Side-chain swaps in a minibinder against UPF0102 protein HY845_03600

The target is UPF0102 protein HY845_03600 from Candidatus Berkelbacteria.

Target sequence: MTKVRKSLGRVGETLAAKLLQKKGHQILALNLRSKLGEIDILSKEGRTIVVTEVKTKTSDFFGAAIEMITPVKQRKLVLLTHHLQAQYKTNNVRIDVVAVDNAGSEPRLTHHKGVIEYHG

Starting binder sequence: NNPQKGIKFNGTGEYEEELKKLKAKGSPEAKILELNIKAIKSARKGLVTGDEKLIKKAIKLAKKAVKLMKKLEAQ

This is the structural model for those sequences.
């Protein structure tokens, strides 16, 4: 059932992209694959390049939003940040999280802005 | 409504290939995956065009897929 569950997550990622778009982000890519891993959402907010990780809420308490990203993924995101800074010729890269809660009658999305910020 | 063109999407080809396999096996998961593919396409089109009806359609399709998945897992 792995691709069945993964495909459902893809819908949530697109809903998260719509949320960011309504907040003024220019969406650049969804589900962008690279050797450094998959980026769920790549966007631009003003002059800032934003990588957004989309996570299914698994408990009533998340603690700090950074804890929704595994240590392995956090290391990959650091490397990815350097790549994005070079690619977009900016030091301003930010990592956001959108939590998706499917428990209710409609999906509930919570946007955690700037869980990691890089500024040169 | 904020339509946006030029968004790069990863294709759905891997899901469409899996759907063919599940249909060939007569798997009840085929319907779940089919609904999810339709939801992805509707949500992406809604994002590009700004049509909120397409976003709502994607949510409805995804909810139906989740409901079927929960029924299958309960068996």
């Amino acid at each position: 059932m792995t691709k069945v569950r993964k495909s459902l997550g893809r819908v949530g990622e697109t809903l998260a992209a719509k949320l960011l778009q309504k907040k003024g982000h220019q969406i650049l890519a969804l589900n962008l694959r690279s050797k450094l891993g998959e980026i769920d959402i790549l966007s631009k907010e003003g002059r800032t390049i934003v990588v957004t990780e989309v996570k299914t809420k698994t408990s009533d308490f998340f603690g700090a939003a950074i804890e929704m990203i595994t240590p392995v993924k956090q290391r990959k995101l650091v490397l990815l940040t350097h790549h994005l800074q070079a690619q977009y010729k900016t030091n301003n890269v930010r990592i956001d999280v959108v939590a998706v809660d499917n428990a209710g009658s409609e999906p509930r999305l919570t946007h955690h802005k700037g869980v990691i910020e890089y500024h040169g | 409504n904020n339509p946006q063109k030029g968004i790069k999407f990863n294709g759905t080809g891997e899901y469409e290939e899996e759907l063919k396999k599940l249909k060939a096996k007569g798997s009840p998961e085929a319907k779940i995956l089919e609904l999810n593919i339709k939801a992805i396409k509707s949500a992406r089109k809604g994002l590009v065009t700004g049509d909120e009806k397409l976003i709502k359609k994607a949510i409805k399709l995804a909810k139906k897929a989740v409901k079927l998945m929960k029924k299958l897992e309960a068996q």

All structures and effects described here come from computation, and none has been measured in an experiment.

1. The first round puts proline in place of Asn10 and alanine in place of Lys63. In the starting binder, loop residue Asn10 rests against target Asn31, while Lys63 on helix 3 hydrogen-bonds to the backbone of target Ser105. The pair is predicted to improve binding, so this design becomes the template, the best so far and the base for further swaps. Pro10 reaches target Arg10 and Leu30 as well as Asn31, and Ala63 lies against target Glu106, though binder Tyr15 lets go of target Arg10. Proline may steady the loop, but neither swap can be credited alone.

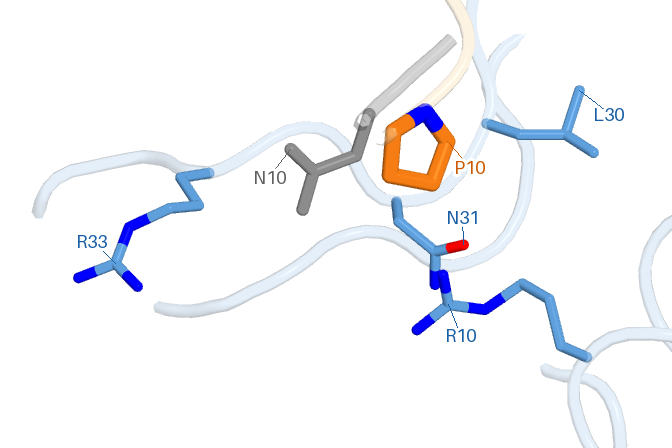
Proline in place of binder Asn10, with target Arg10, Leu30, Asn31 and Arg33; the old side chain is gray, the new one orange and the target's residues blue. Dashes in these pictures mark polar contacts in a single prediction; the text goes by what most predictions agree on, which may be fewer bonds.

2. The binder takes lysine in place of Gln4, aspartate in place of Glu52 and glycine in place of Glu73. Loop residue Gln4 hydrogen-bonds to target Gln21 and the Ile27 backbone. On helix 3, Glu52 forms salt bridges with target Lys18 and Lys22, while Glu73 has no lasting partner. The swaps are predicted to be tolerated, without a gain, and the template stays. Lys4 and Gly73 sit free of the target, and the shorter Asp52 keeps only the bridge to Lys18. The lost polar contacts appear dispensable in this combination.

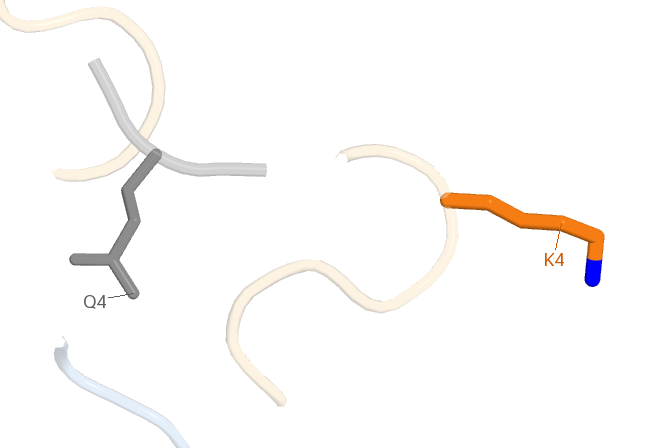
Lysine in place of binder Gln4, with the old binder laid onto the new pose and no target residue near enough to draw.

3. Next come aspartate in place of Asn2 and isoleucine in place of Glu73. Binder Asn2, in the opening loop, touches target Gln21 and makes a backbone hydrogen bond to it; Glu73 is unengaged. Predicted binding is about the same, and neither swap is kept. Asp2 leaves the target, binder Gln4 loses its bond to Gln21, and Ile73 only grazes target Met1 and Arg5. Both ends of the binder seem to contribute little.

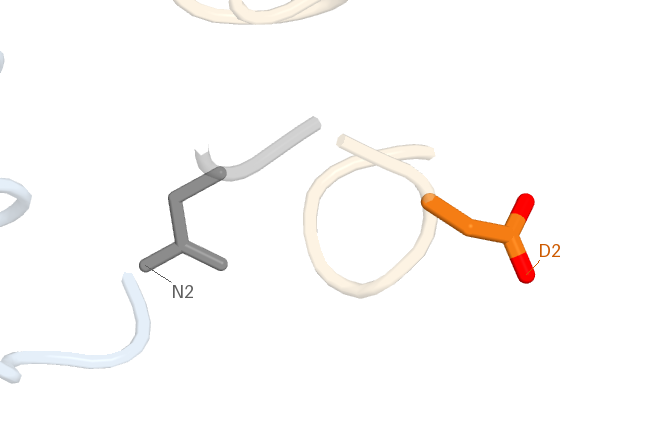
Aspartate in place of binder Asn2, with the old binder overlaid on the new pose and no target residue within drawing range.

4. Leucine goes in place of Asn2, the binder's loop contact with target Gln21. The swap is predicted to be neutral and is not adopted. Leu2 merely brushes Gln21 and the backbone hydrogen bond disappears, again suggesting that this bond is worth little.

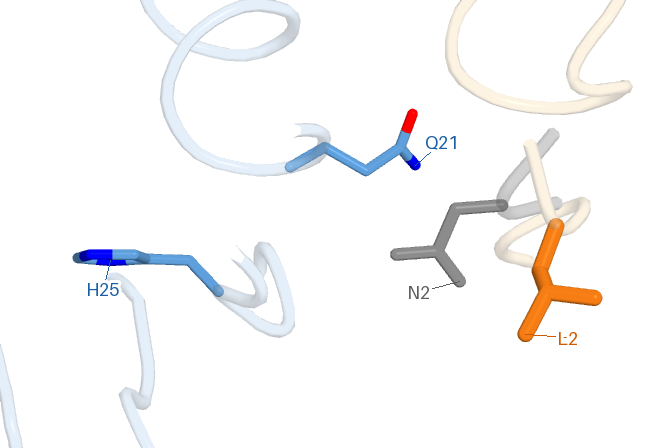
Leucine in place of binder Asn2, with target Gln21 and His25.

5. On binder helix 2, isoleucine goes in place of Ala39, whose methyl group sits against target Val11. This is predicted to impair binding, so alanine stays. Ile39 still meets Val11, but binder Ile59 loses target Glu106 and Pro107. A bulky, branched residue in a close-fitting spot may push the neighboring surfaces apart.

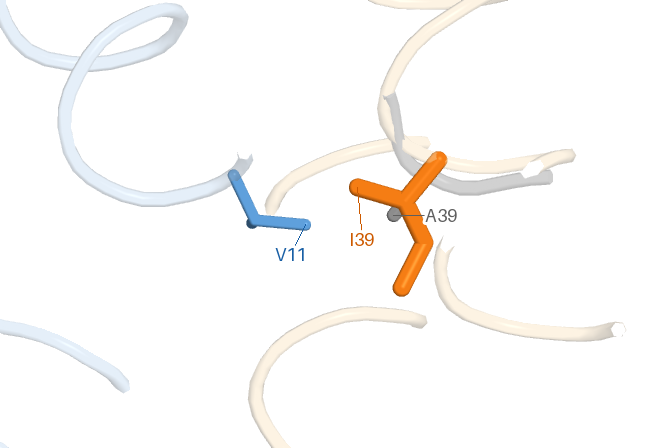
Isoleucine in place of binder Ala39, with target Val11.

6. This round tries lysine in place of Glu52, the binder's salt-bridge partner for target Lys18 and Lys22. The reversal is predicted to be damaging and is dropped. Lys52 finds no stable contact. Since aspartate is tolerated here in round 2, the likely requirement is a negative charge facing the target's lysines, which would repel another lysine.

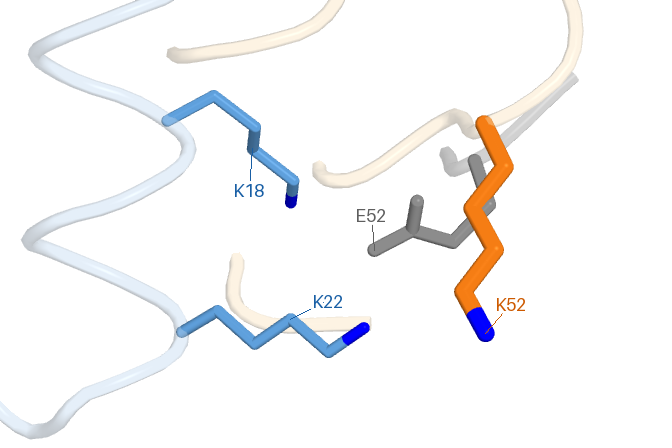
Lysine in place of binder Glu52, with target Lys18 and Lys22.

7. The binder receives leucine in place of Ile40, tryptophan in place of Leu47 and leucine in place of Met69. On helix 2, Ile40 touches target Arg10 and Val11, and Leu47 covers target Ala17, Lys18 and Gln21; Met69 on helix 3 skims target Val4. The set is predicted to impair binding severely, leaving the template unchanged. Leu40 keeps the same partners, and Leu69 meets target Met1 and Val4. Trp47 extends to target Ile27 but loses a backbone hydrogen bond to Gln21, and the binder's loop loses bonds to target Gln21 and Leu28. The large indole may crowd that loop, though its effect is not isolated.

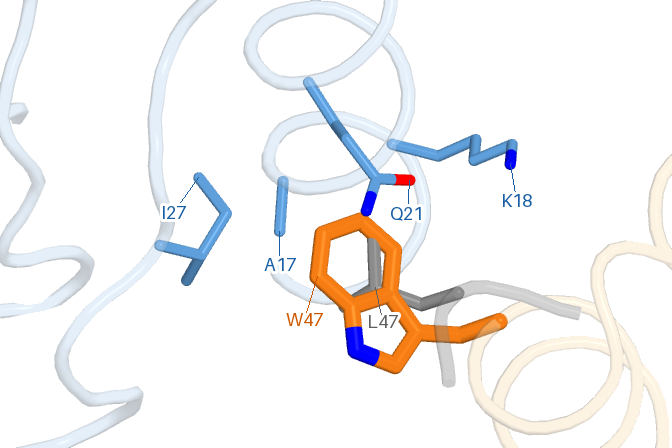
Tryptophan in place of binder Leu47, with target Ala17, Lys18, Gln21 and Ile27.

8. Here the swaps are glutamine in place of Glu14, phenylalanine in place of Ile40 and lysine in place of Val66. Glu14 on binder helix 1 pairs with target Lys6, Ile40 contacts target Arg10 and Val11, and Val66 on helix 3 touches target Leu8 and Asn102. Together they are predicted to be damaging, and none is kept. Gln14 gives up the salt bridge, Phe40 retains the same neighbors, and Lys66 trades its packing for a hydrogen bond to the Asn102 backbone. Lost charge pairing, lost nonpolar contact or the ring's bulk could each contribute.

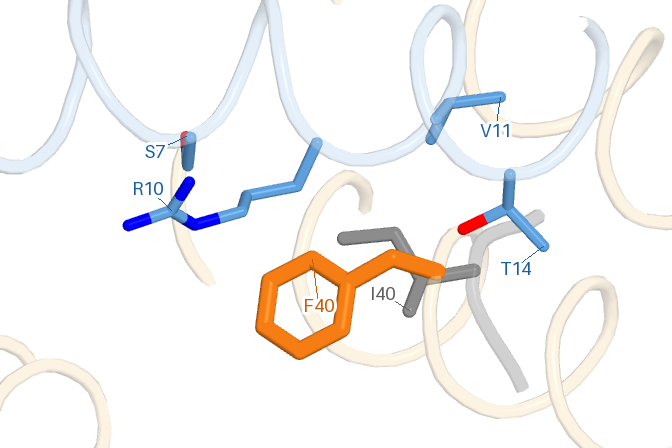
Phenylalanine in place of binder Ile40, with target Ser7, Arg10, Val11 and Thr14.

9. Valine goes in place of Leu33, which leans on target Val4 from binder helix 2. The swap is predicted to impair binding, and the template keeps leucine. Val33 still touches Val4, so the local contacts do not explain the result. Valine's shorter reach and lower helix propensity might shift the fit, as contacts with target Arg10 and Pro107 disappear elsewhere.

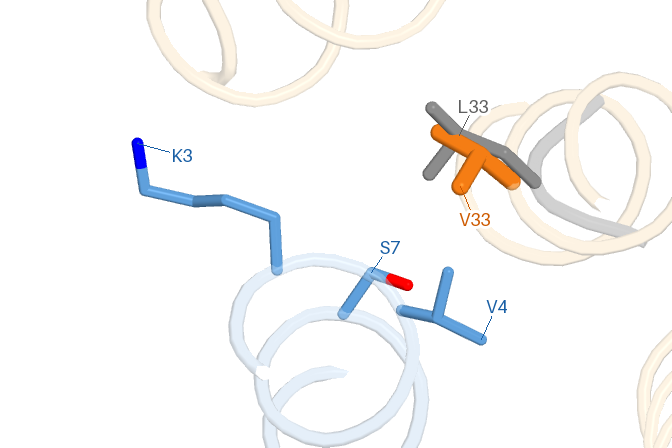
Valine in place of binder Leu33, with target Lys3, Val4 and Ser7.

10. This round combines leucine in place of Phe9, aspartate in place of Asn36 and glutamate in place of Ile59. Binder loop residue Phe9 touches target Leu30. Asn36 on helix 2 hydrogen-bonds to target Ser7 and the Val4 backbone, and Ile59 on helix 3 lies against target Leu15, Glu106 and Pro107. The combination is predicted to be very damaging and is discarded. Leu9 holds on to Leu30. Asp36 keeps the Ser7 bond but loses the one to Val4, probably because a carboxylate cannot donate to a backbone carbonyl. Glu59 still touches Leu15 but brings negative charge near Glu106. Either new acid could be costly.

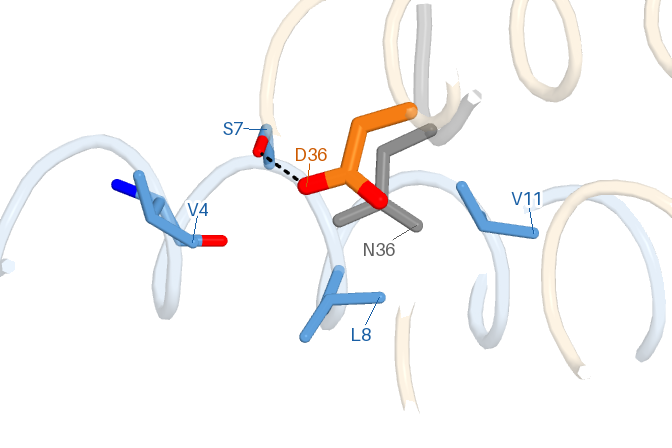
Aspartate in place of binder Asn36, with target Val4, Ser7, Leu8 and Val11.

11. On binder helix 3, leucine goes in place of Ala62, which only just reaches target Val11 and Pro107. The swap is predicted to be advantageous and joins the template. Leu62 settles against target Leu8, Val11 and Pro107, apparently filling a hydrophobic gap. Compare binder Ala39 in round 5, which already sits snugly against Val11: extra bulk seems to pay where the original side chain falls short.

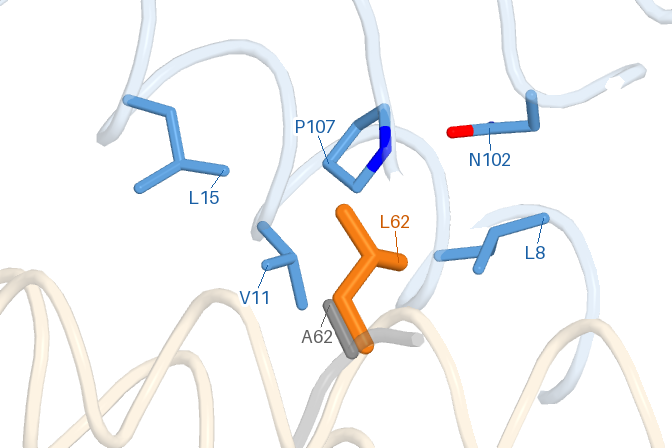
Leucine in place of binder Ala62, with target Leu8, Val11, Leu15, Asn102 and Pro107.

12. The binder gets phenylalanine in place of Ile7 and arginine in place of Leu47. Loop residue Ile7 touches target Ile27, while Leu47 spans target Ala17, Lys18 and Gln21. The pair is predicted to impair binding and is set aside. Phe7 moves to target Leu32, binder Gln4 also loses Ile27, and Arg47 keeps its backbone bond to Gln21 but no longer packs against it. A displaced loop or positive charge beside Lys18 could be responsible.

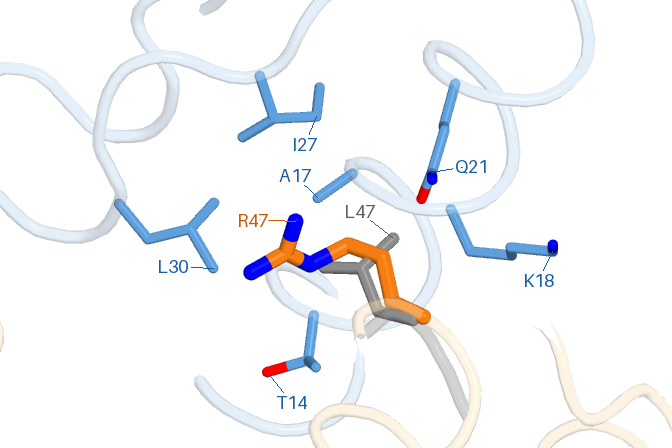
Arginine in place of binder Leu47, with target Thr14, Ala17, Lys18, Gln21, Ile27 and Leu30.

13. Tryptophan goes in place of Glu29, a binder helix 2 residue touching target Val4. This is predicted to be tolerated, with no advantage, so the template stands. Trp29 touches Val4 and nothing new, suggesting that much of the ring goes unused at this edge.

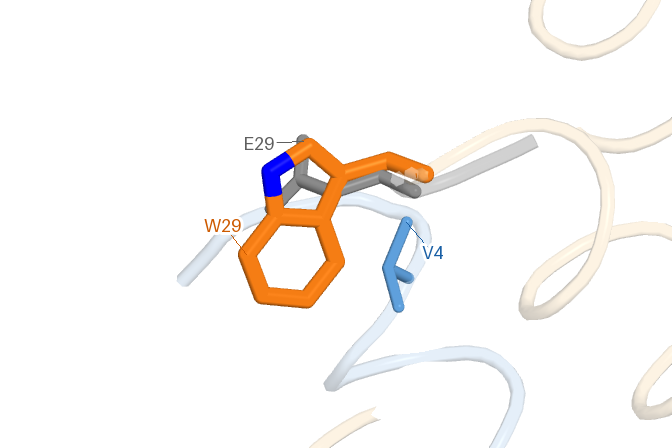
Tryptophan in place of binder Glu29, with target Val4.

14. The next swaps are glutamate in place of Asn36, glutamine in place of Glu52 and aspartate in place of Ala63. Binder Asn36 bonds to target Val4 and Ser7, Glu52 pairs with target Lys18 and Lys22, and Ala63 grazes target Ser105. They are predicted to impair binding greatly and are not carried forward. The modelled complex is too uncertain for its contacts to be read. On chemistry alone, the set removes a hydrogen-bond donor, neutralizes a salt-bridge partner and may put an acid near target Glu106.

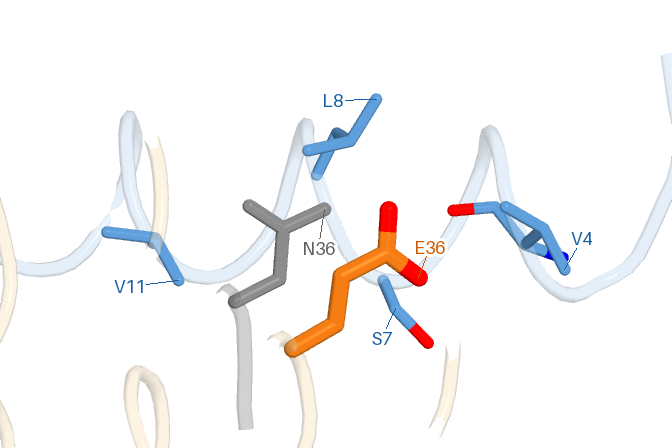
Glutamate in place of binder Asn36, with target Val4, Ser7, Leu8 and Val11.

15. Histidine in place of Leu47 is the only swap, at the binder position covering target Ala17, Lys18 and Gln21. It is predicted to be highly damaging, and leucine remains. His47 loses Lys18 and the backbone bond to Gln21, while binder Lys8 loses its backbone pairing with target Leu30. Taken with the tryptophan and arginine rounds, this suggests that a medium-sized aliphatic side chain both fits the target helix and helps seat the binder's loop.

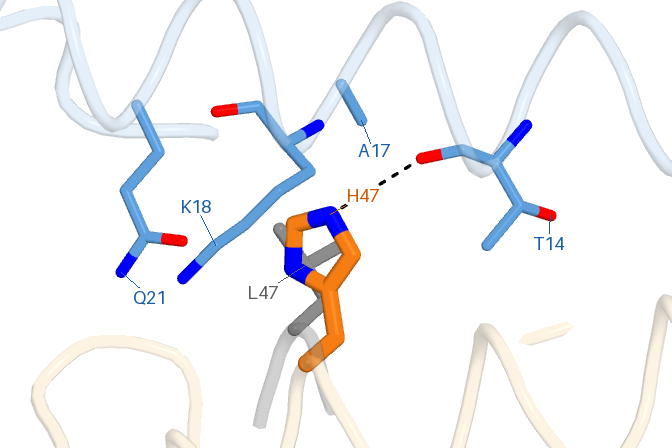
Histidine in place of binder Leu47, with target Thr14, Ala17, Lys18 and Gln21.

16. On binder helix 2, glutamine goes in place of Arg44, which has only a glancing contact with target Thr14. Predicted binding hardly moves, and arginine is retained. Gln44 is equally marginal, so the charge seems unimportant. New loop contacts with target Arg10 and Leu30 bring no evident benefit.

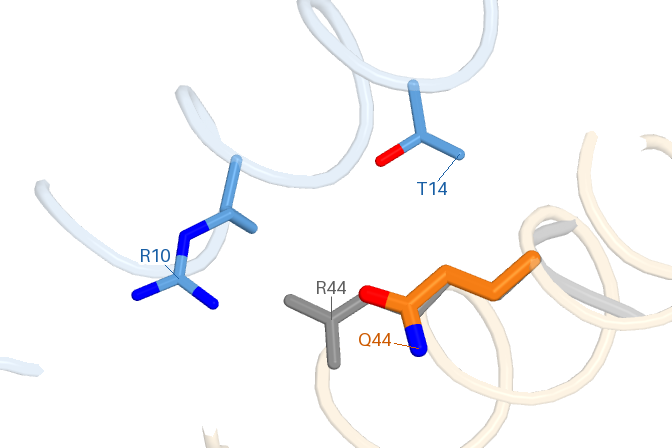
Glutamine in place of binder Arg44, with target Arg10 and Thr14.

17. This round brings methionine in place of Phe9, arginine in place of Lys23 and leucine in place of Ile40. Binder Phe9 touches target Leu30, Lys23 on helix 1 has no regular target partner, and Ile40 meets target Ser7, Arg10 and Val11. The set is predicted to improve binding and becomes the template. Met9 stays on Leu30, Arg23 remains unengaged, and Leu40 keeps Arg10 and Val11. Elsewhere, binder Ile7 gains target Ala29 and binder Glu14 gains a salt bridge to target Lys3. A subtle reseating is plausible, but the contacts single out no swap. Leu40 also appears in round 7, which hints that its companions cause the loss there.

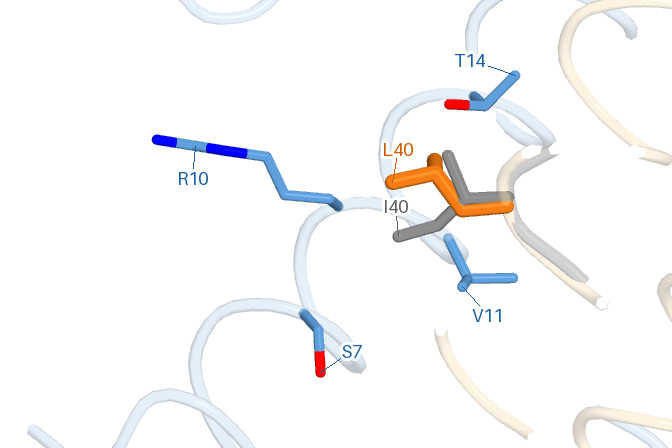
Leucine in place of binder Ile40, with target Ser7, Arg10, Val11 and Thr14.

18. Leucine goes in place of Ile55, which rests on target Lys18 from binder helix 3. The swap is predicted to be neutral, and the template keeps isoleucine. Leu55 makes the same contact, while binder Leu47 shifts from target Gln21 toward Thr14. Either isomer seems able to cover the lysine's nonpolar stem.

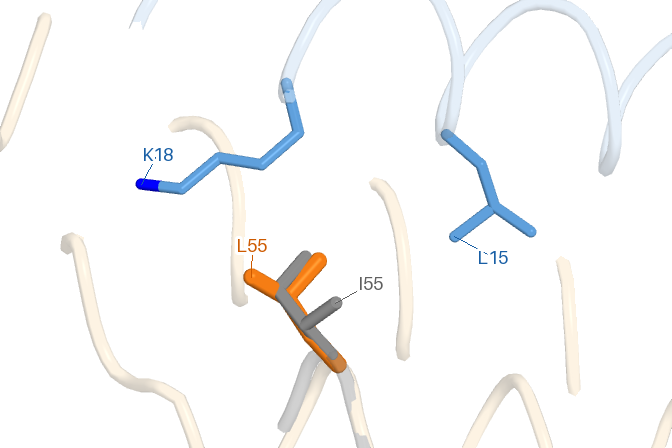
Leucine in place of binder Ile55, with target Leu15 and Lys18.

The best design overall is the template from round 17, carrying Met9, Pro10, Arg23, Leu40, Leu62 and Ala63. It is predicted to bind far better than the starting design, and its interface is modelled with confidence.

Final binder sequence: NNPQKGIKMPGTGEYEEELKKLRAKGSPEAKILELNIKALKSARKGLVTGDEKLIKKAIKLLAKAVKLMKKLEAQ

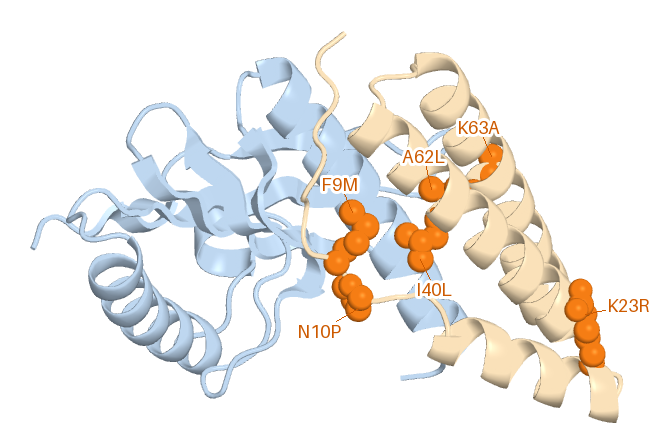
The whole final complex, with the target pale blue, the binder pale orange and the side chains that differ from the start as orange spheres.

For this target, the predictions favor a closely fitted aliphatic surface along the target helix that runs from Val4 to Gln21. On the binder, that means leucine at 33 against target Val4, a small alanine at 39 against target Val11, leucine at 47 across target Ala17, Lys18 and Gln21, and leucine at 62 reaching target Leu8, Val11 and Pro107. Single swaps support each of these choices. Binder Leu40 and Ile59 extend the surface, though their evidence comes from combined swaps.

The favored polar features are an acid at binder position 52, facing target Lys18 and Lys22, and probably asparagine at 36, bonding to target Val4 and Ser7, and glutamate at 14, pairing with target Lys3 and Lys6. In the best model, the binder's loop follows the target strand, with the Lys8 backbone bonded to target Leu28 and Leu30 and binder Ile7, Met9 and Pro10 packed alongside. Binder positions 2, 4, 29, 44 and 73 appear permissive. The predictions argue against bulk at 39, valine at 33, positive charge at 52 and aromatic or charged residues at 47, and less directly against acids at 36 and 59.